The binding site on peptidyl-tRNA hydrolase from Eimeriorina posed a problem of mixed chemistry. Leucine, methionine and aromatic side chains lay among lysines and arginines, so a binder had to cover nonpolar surface without burying the neighbouring charges unpaired.

Target sequence: MVLCVRNDVGMGKGKMAAQCSHAALGAYRRARDAQEAVKAAARRGTGSSTLPPEKLEFYEKLSMWLDIWEEAGEAKIAVKLPDAEAGLAVIKAAMLEGINVFCVRDAGRTQVPRGTMTAIAVGPAPISRINKVTGHLKLL

Starting minibinder, 80 residues: GRRRFASAVDLALFIVEVYMEANGGTPLISERLFEAIERFAKRIFAEGRSDVDLDEIARGMAPQLSPDEYERFKAVLERQ

Modelled complex:
């Protein structure tokens, strides 16, 4: 999992740590919800279409990647987002790679408009796929 | 209500996130739709504006979404 955090919005170290924590928890909850949806579909033993096929495929991959990531120790790396444009590019690239992405917005503790994106979690997913999305960003 | 955005990029980010939440938080959005969102946001700021009514966002996205997608999108948007 890679945590991308804005370093252009005046956040101190404690605030950045809190935003990274929100991003990691948010991405984890979505991956867990996807895994539970896959388990529920399997228990019914039907091809009944509570989920579109593309969404089920995404959830199945994410569920598998969640298990691998948890078994491997839940590794997290923090990187810098220099501006909002870099954040939008991360989201677009994650979509092209089929990778889970979770965005954190500030509740108004920055000098930017309320709802400004402050952090993005990418994954869990294979490192090789995550590197295509975030490998150009500098370590926090 | 009206919302103020610092840039076209911030407006585009907001719309993409509302769409993703309306689809269970998945990054399953077509490149065509993503680019349409970017164009909408750029047009708003090209008109010299920095604020947008939530109803205006809903109307701007309506041509890009199926009826079911639009209703989910609008519901999430109204909770913002």
């Amino acid at each position: 999992m890679v945590l991308c955090v804005r370093n252009d919005v005046g956040m101190g170290k404690g605030k950045m740590a809190a935003q990274c924590s929100h991003a990691a928890l948010g991405a984890y909850r979505r991956a867990r919800d996807a895994q539970e949806a896959v388990k529920a579909a399997a228990r019914r033993g039907t091809g009944s279409s509570t989920l579109p096929p593309e969404k089920l495929e995404f959830y199945e991959k994410l569920s598998m990647w969640l298990d691998i990531w948890e078994e491997a120790g839940e590794a997290k790396i923090a990187v810098k987002l220099p501006d909002a444009e870099a954040g939008l590019a991360v989201i677009k690239a994650a979509m092209l790679e089929g990778i889970n992405v979770f965005c954190v917005r500030d509740a108004g503790r920055t000098q930017v408009p309320r709802g400004t994106m402050t952090a993005i979690a990418v994954g869990p997913a294979p490192i090789s796929r995550i590197n295509k999305v975030t490998g150009h960003l500098k370590l926090l | 209500g009206r919302r103020r955005f610092a840039s076209a990029v911030d407006l585009a980010l907001f719309i993409v996130e509302v769409y993703m939440e309306a689809n269970g938080g998945t990054p399953l959005i077509s490149e065509r739709l993503f680019e349409a969102i970017e164009r909408f946001a750029k047009r708003i700021f090209a008109e010299g504006r920095s604020d947008v009514d939530l109803d205006e966002i809903a109307r701007g996205m309506a041509p890009q979404l199926s009826p079911d997608e639009y209703e989910r999108f609008k519901a999430v948007l109204e909770r913002q």

All structures and binding effects were computational predictions, with no experimental measurement behind them. Each variant was made from the best design so far, the baseline, and compared with it. Residues belong to the binder unless assigned to the target.

Initially, helix 1 lay against target L88, C103 and R105, the following loop covered target K55, F58 and M95, and helix 2 met target L88, K92 and M95.

## Variant 1: E17F/F34Y

Following E17F/F34Y, the binder was predicted to bind more weakly. F17 still lay against target C103 and R105 but could not replace the glutamate's salt bridge to that arginine. Y34 kept the phenylalanine's contacts and added a hydrogen bond to the backbone of target L88. The lost ion pair may have mattered, although neither replacement was tested alone.

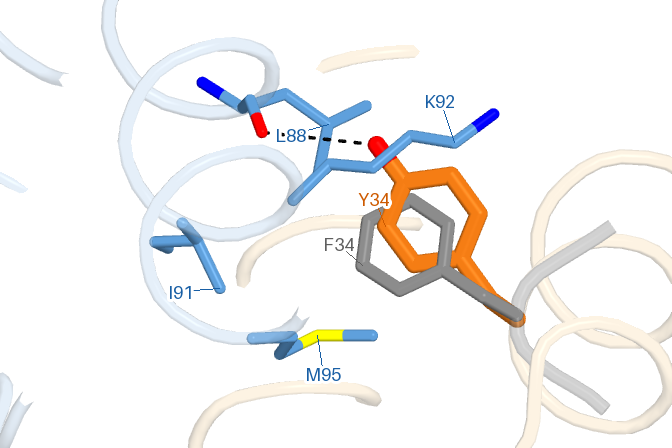
F34Y beside target L88, I91, K92 and M95, with the old side chain gray, the new one orange and target residues blue. Here and below, any dashes link polar atoms that lie close in one sampled model; a bond that most other predictions lack is treated as absent in the text.

## Variant 2: D10E

For the D10E variant, predicted affinity stayed level. In helix 1, aspartate had only grazed target A84, whereas glutamate, one methylene longer, formed salt bridges with target R6 and R105. The cost of desolvating the charges may have offset their attraction, and the replacement was not kept.

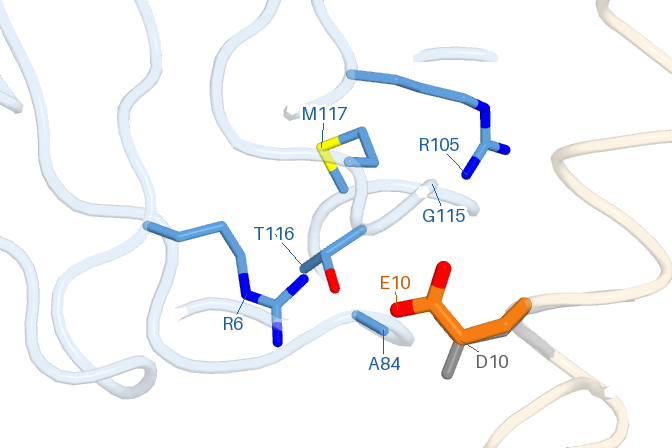
D10E near target R6, A84, R105 and M117.

## Variant 3: R4M/Q80K

The predicted binding outlook for R4M/Q80K was neutral. Methionine gave up a marginal contact between strand residue R4 and target P113, while the terminal residue had no steady partner as either glutamine or lysine.

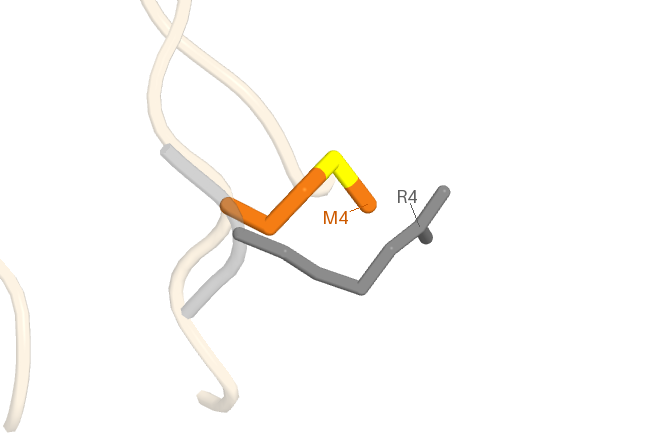
R4M, with no target residue close enough to be drawn.

## Variant 4: K74R

Following K74R, the binder was expected to bind about as strongly as before. The replacement conserved a positive charge in helix 4, where neither side chain made lasting contact with the target.

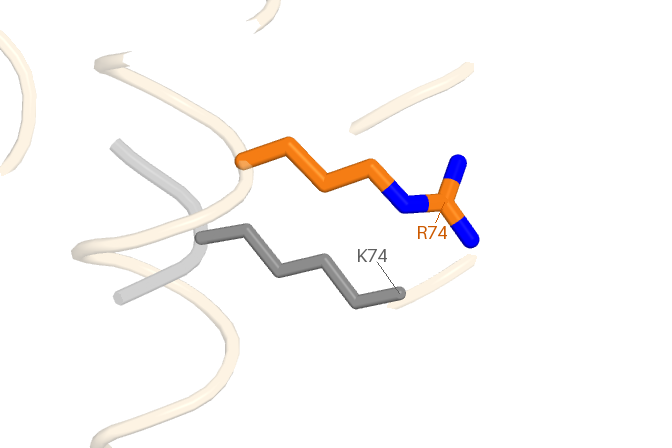
K74R, with no target residue within drawing range.

## Variant 5: R3K/R4I/F14R

For R3K/R4I/F14R, computed affinity remained level with the baseline. Neither new strand residue engaged the target. In helix 1, F14 had brushed target R105, and R14 lay more fully against it, so added contact may have balanced repulsion between like charges.

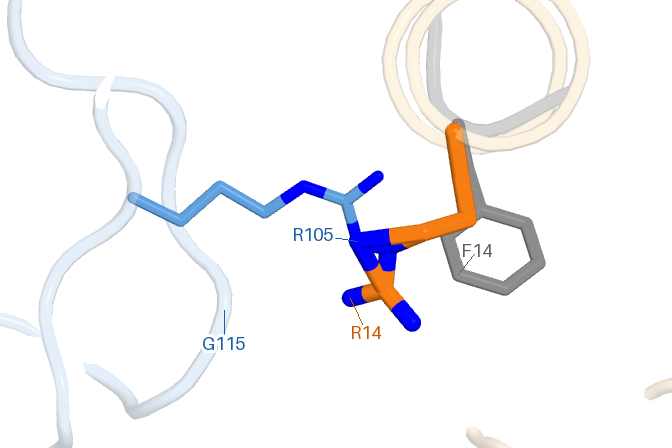
F14R near target R105 and G115.

## Variant 6: L13G

The predicted outlook for L13G was positive, and this variant became the baseline. Leucine in helix 1 had rested on target L88 and M117, with a backbone hydrogen bond to target R105, whereas glycine scarcely reached the surface. Elsewhere, V16, M20 and P27 gained contacts with target M95, V101 and G98, respectively. Glycine usually destabilizes a helix, but removing the leucine may have let the binder settle differently.

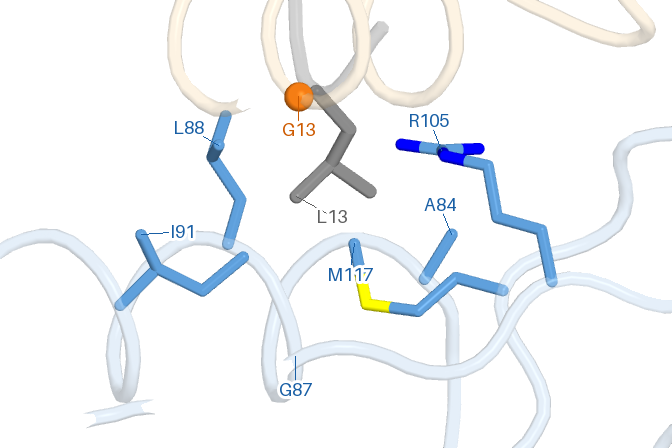
L13G near target L88, I91, R105 and M117.

## Variant 7: D10E

Following D10E on the new baseline, predicted binding was about as strong as before. Glutamate again replaced glancing contacts with salt bridges to target R6 and R105, and also hydrogen-bonded to the backbone of target M117. These added polar contacts brought no clear advantage, and D10 stayed.

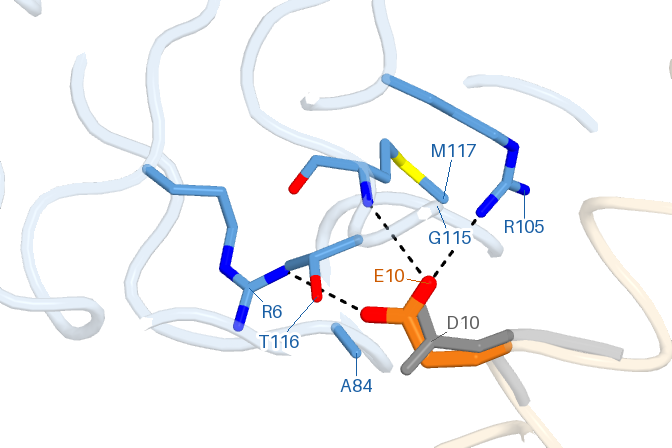
D10E near target R6, R105, T116 and M117.

## Variant 8: G24I/F34H

For G24I/F34H, predicted affinity fell sharply. In the loop, I24 exchanged a backbone hydrogen bond to target Y59 for nonpolar contact. In helix 2, the smaller, more polar histidine lost the phenylalanine's reach to target I91, while E35 and E38 lost their salt bridges to target K92. Either poorer packing of helix 2 or the loss of glycine's backbone freedom could have been responsible.

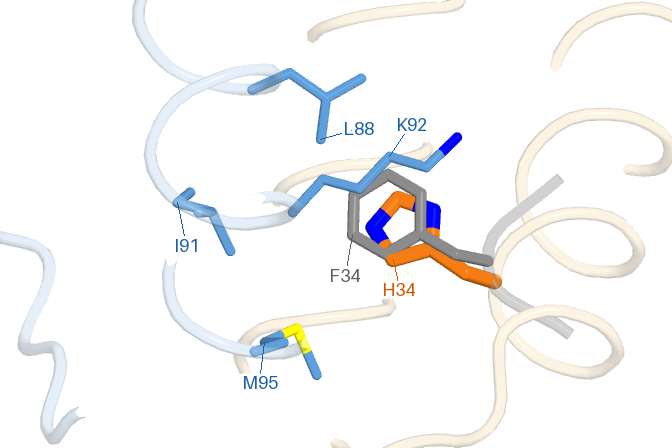
F34H beside target L88, I91, K92 and M95.

## Variant 9: D10N/G13K/F14E

The modelled outlook for D10N/G13K/F14E was neutral. All three helix 1 positions had been marginal contacts, and N10 remained so. K13 reached target M117 but brought positive charge near target R105, with which E14 formed a salt bridge. These effects may have cancelled.

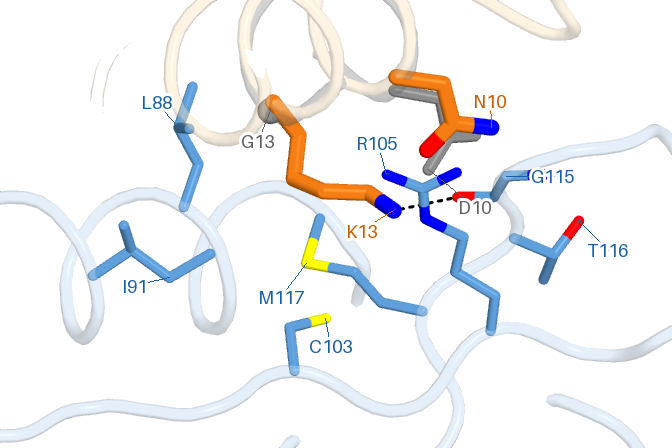
G13K and D10N near target L88, R105 and M117.

## Variant 10: F14Y/P27E/E35Q

Following F14Y/P27E/E35Q, the binder was predicted to bind far more weakly. The loop proline had covered target F58, M95, G98 and I99, and glutamate left this largely nonpolar patch to pair with target K55. Q35 lost the salt bridge to target K92, while position 14 remained peripheral. Losing proline's packing and rigidity was a plausible cause, but could not be separated from the other changes.

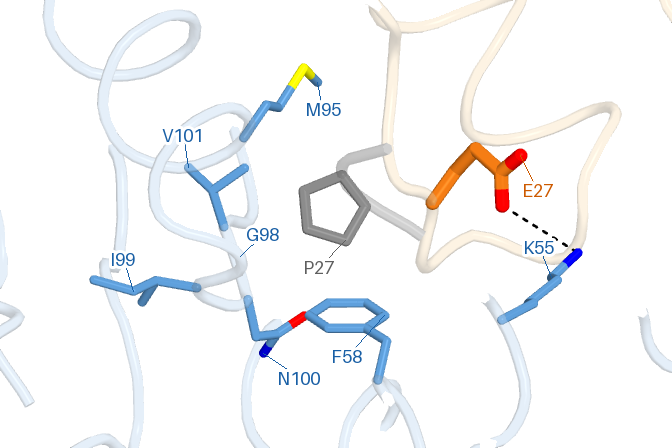
P27E near target K55, F58, M95 and I99.

## Variant 11: V9L/D10Q/E38Y

For V9L/D10Q/E38Y, computed affinity dropped steeply. In the baseline, V9 had sat against target A84, E85 and L88, D10 had made only slight contacts, and E38 had paired with target K92. The variant could not be placed reliably on the target, so no new contacts were available to explain the loss.

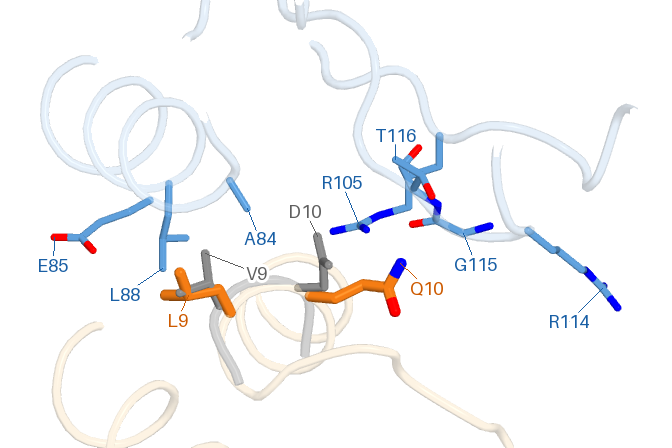
V9L and D10Q near target A84, E85, L88 and R105.

## Variant 12: E35K/E38W

The predicted outlook for E35K/E38W was strongly negative. These helix 2 glutamates had formed salt bridges with target K92, and neither replacement found a steady partner. E31 took up that lysine while losing contact with target L96. The result suggested that this face of the helix benefited from negative charge.

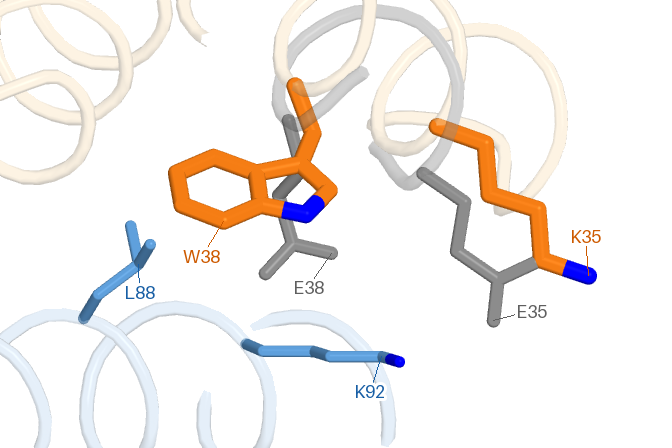
E38W and E35K near target L88 and K92.

## Variant 13: V9Y/G24D

Following V9Y/G24D, the binder was predicted to bind more strongly, and both replacements entered the baseline. Y9 retained valine's contacts with target A84, E85 and L88 and added a hydrogen bond to that glutamate. D24 traded the backbone hydrogen bond to target Y59 for a salt bridge with target K55. A12 also gained contact with target L88, and D10 with the backbone of target M117. Either replacement could have supplied the gain.

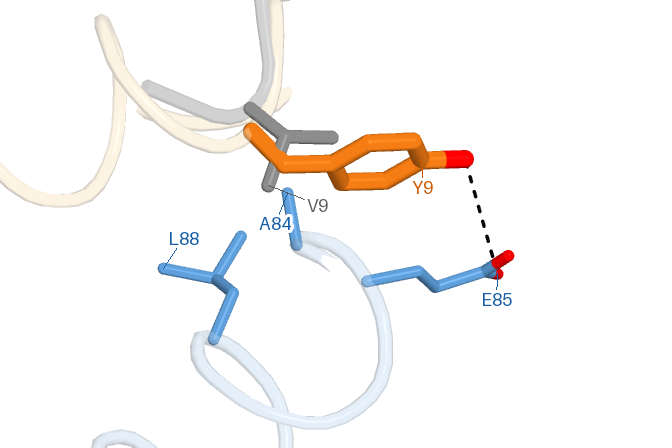
V9Y beside target A84, E85 and L88.

## Variant 14: D10E/A41R

For D10E/A41R, predicted affinity fell far below the baseline. E10 again paired with target R6 and R105, while position 41 in helix 2, previously out of contact, now grazed target L88. Y9 and E38 lost their packing against that leucine, and E35 lost its salt bridge to target K92. Because D10E had been neutral earlier, disturbance by the arginine seemed plausible, although the baseline had since changed.

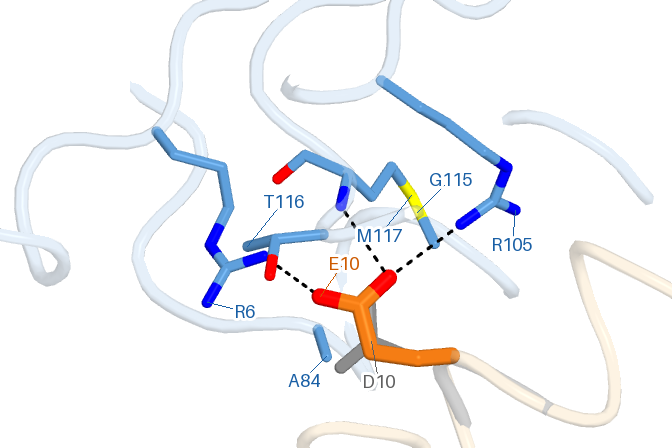
D10E near target R6, A84, R105 and M117.

## Variant 15: Y9A

The computed outlook for Y9A was neutral, and tyrosine was retained. Alanine lost the hydrogen bond to target E85 yet still touched target A84, E85 and L88. The ring and its hydroxyl thus appeared dispensable, suggesting that the earlier gain had come from D24 or from removing valine.

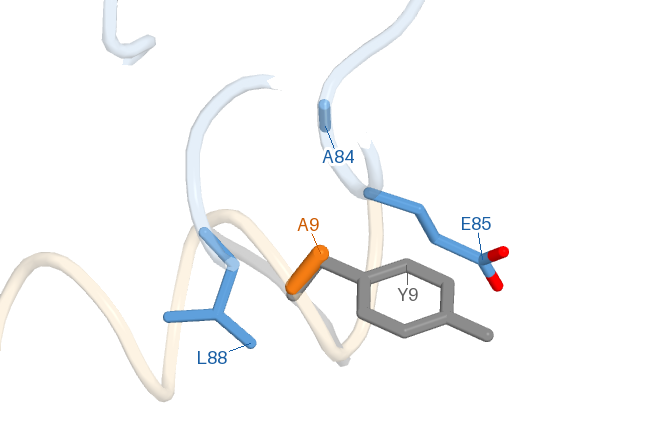
Y9A beside target A84, E85 and L88.

## Variant 16: Y9M/E17I

Following Y9M/E17I, weaker binding was predicted. M9 lost contact with target L88 and the hydrogen bond to target E85. I17 lay against target C103, R105 and M117 but gave up the salt bridge to the arginine, which paired with E21 instead. As in variant 1, a nonpolar residue at position 17 accompanied a decline, again without being isolated.

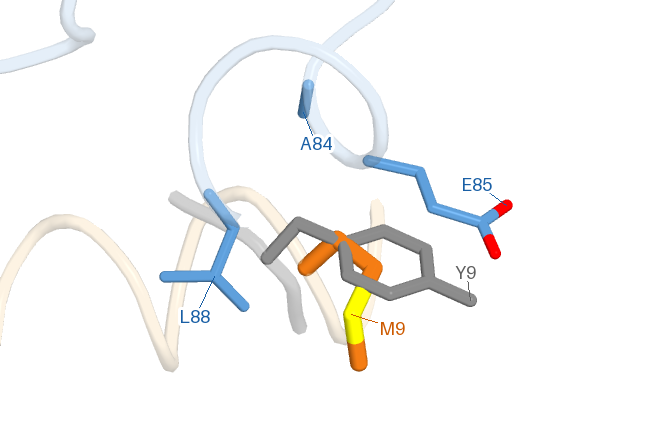
Y9M near target A84, E85 and L88.

## Variant 17: E17W/T26W/F34W

For E17W/T26W/F34W, modelled affinity fell. W17 hydrogen-bonded to the backbone of target C103 but lost the ion pair with target R105. In the loop, W26 exchanged target Y59 for target E54, while W34 added target M95 to the phenylalanine's contacts. Y9 and A12 both lost target L88, suggesting that the bulky indoles had shifted helix 1.

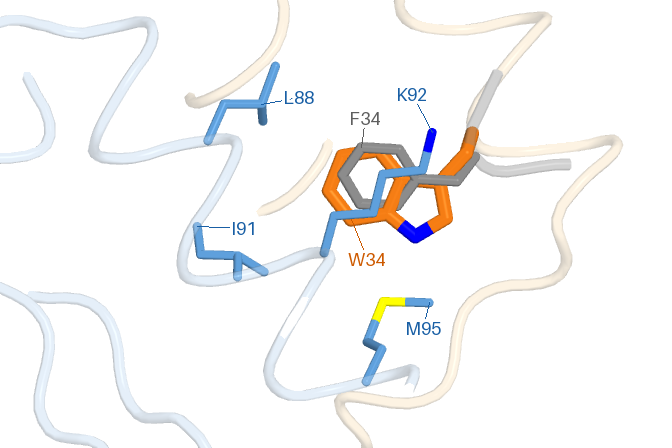
F34W beside target L88, I91, K92 and M95.

## Variant 18: E31L/E38K

The predicted outlook for E31L/E38K was neutral. L31 left target L96 and only skimmed target K92 and M95. K38 kept contact with target L88 but lost the salt bridge to target K92. Tolerance of this charge reversal suggested that E38 was dispensable while E35 remained.

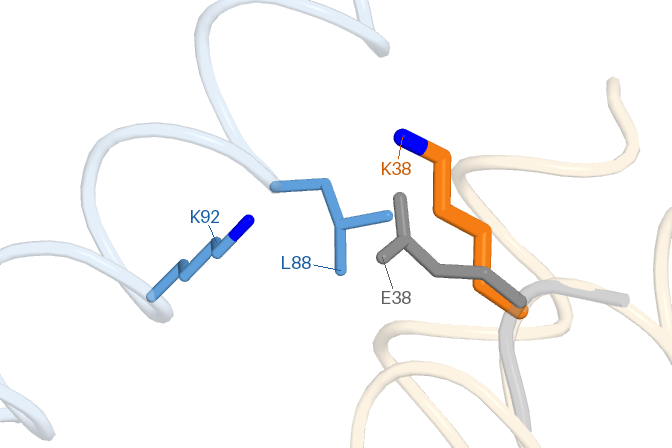
E38K near target L88 and K92.

## Variant 19: Y9A/D10E/G13I

Following Y9A/D10E/G13I, stronger binding was predicted, and all three replacements were kept. A9 preserved the packing at its position, and E10 gained salt bridges to target R6 and R105. Where glycine had made little contact, I13 met target L88, I91 and M117, of which the original leucine had not reached I91. Since Y9A and D10E had each been neutral alone, a better nonpolar fit at position 13 was a reasonable inference, though the three may have acted together.

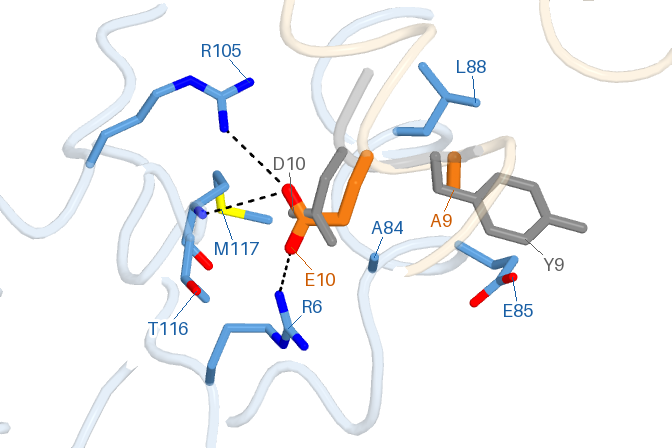
D10E and Y9A near target R6, A84, L88 and R105.

## Requirements of the site

Variant 19 was the best design overall and was predicted to bind far more strongly than the starting binder, from which it differed by V9A/D10E/L13I/G24D.

Final sequence: GRRRFASAAELAIFIVEVYMEANDGTPLISERLFEAIERFAKRIFAEGRSDVDLDEIARGMAPQLSPDEYERFKAVLERQ

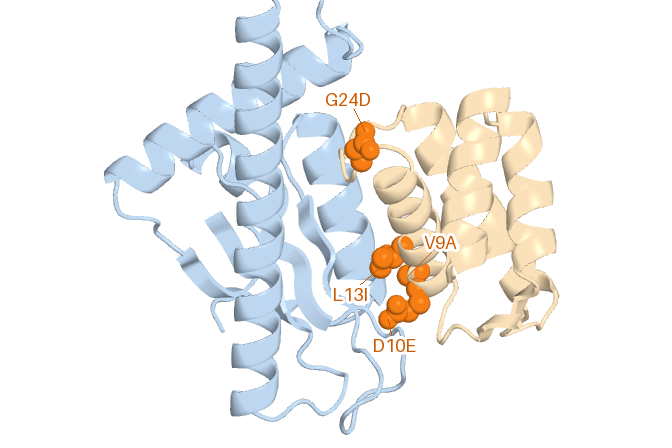
The final complex, with the target pale blue, the binder pale orange and side chains that differ from the start as orange spheres.

The predictions favored a nonpolar centre of well-fitted side chains. In the confidently modelled final interface, A9, A12, I13 and F34 gathered around target L88, while V16, M20 and I29 covered target M95, and T26, P27 and L28 lay over target F58. Alanine sufficed at position 9. At position 13, shape seemed to matter more than size, since glycine improved on leucine yet isoleucine featured in the best design.

Around this centre, the predictions favored acidic side chains facing the target's basic ones: E10 and E17 at target R105, D24 at target K55, and E35, with the more dispensable E38, at target K92. An added salt bridge did not by itself ensure a gain. The changes to avoid, each seen only alongside other replacements, were nonpolar residues at 17, isoleucine at 24, tryptophan at 26, glutamate at 27, other rings in place of F34, loss of the acid at 35, large aromatics at 38 and arginine at 41.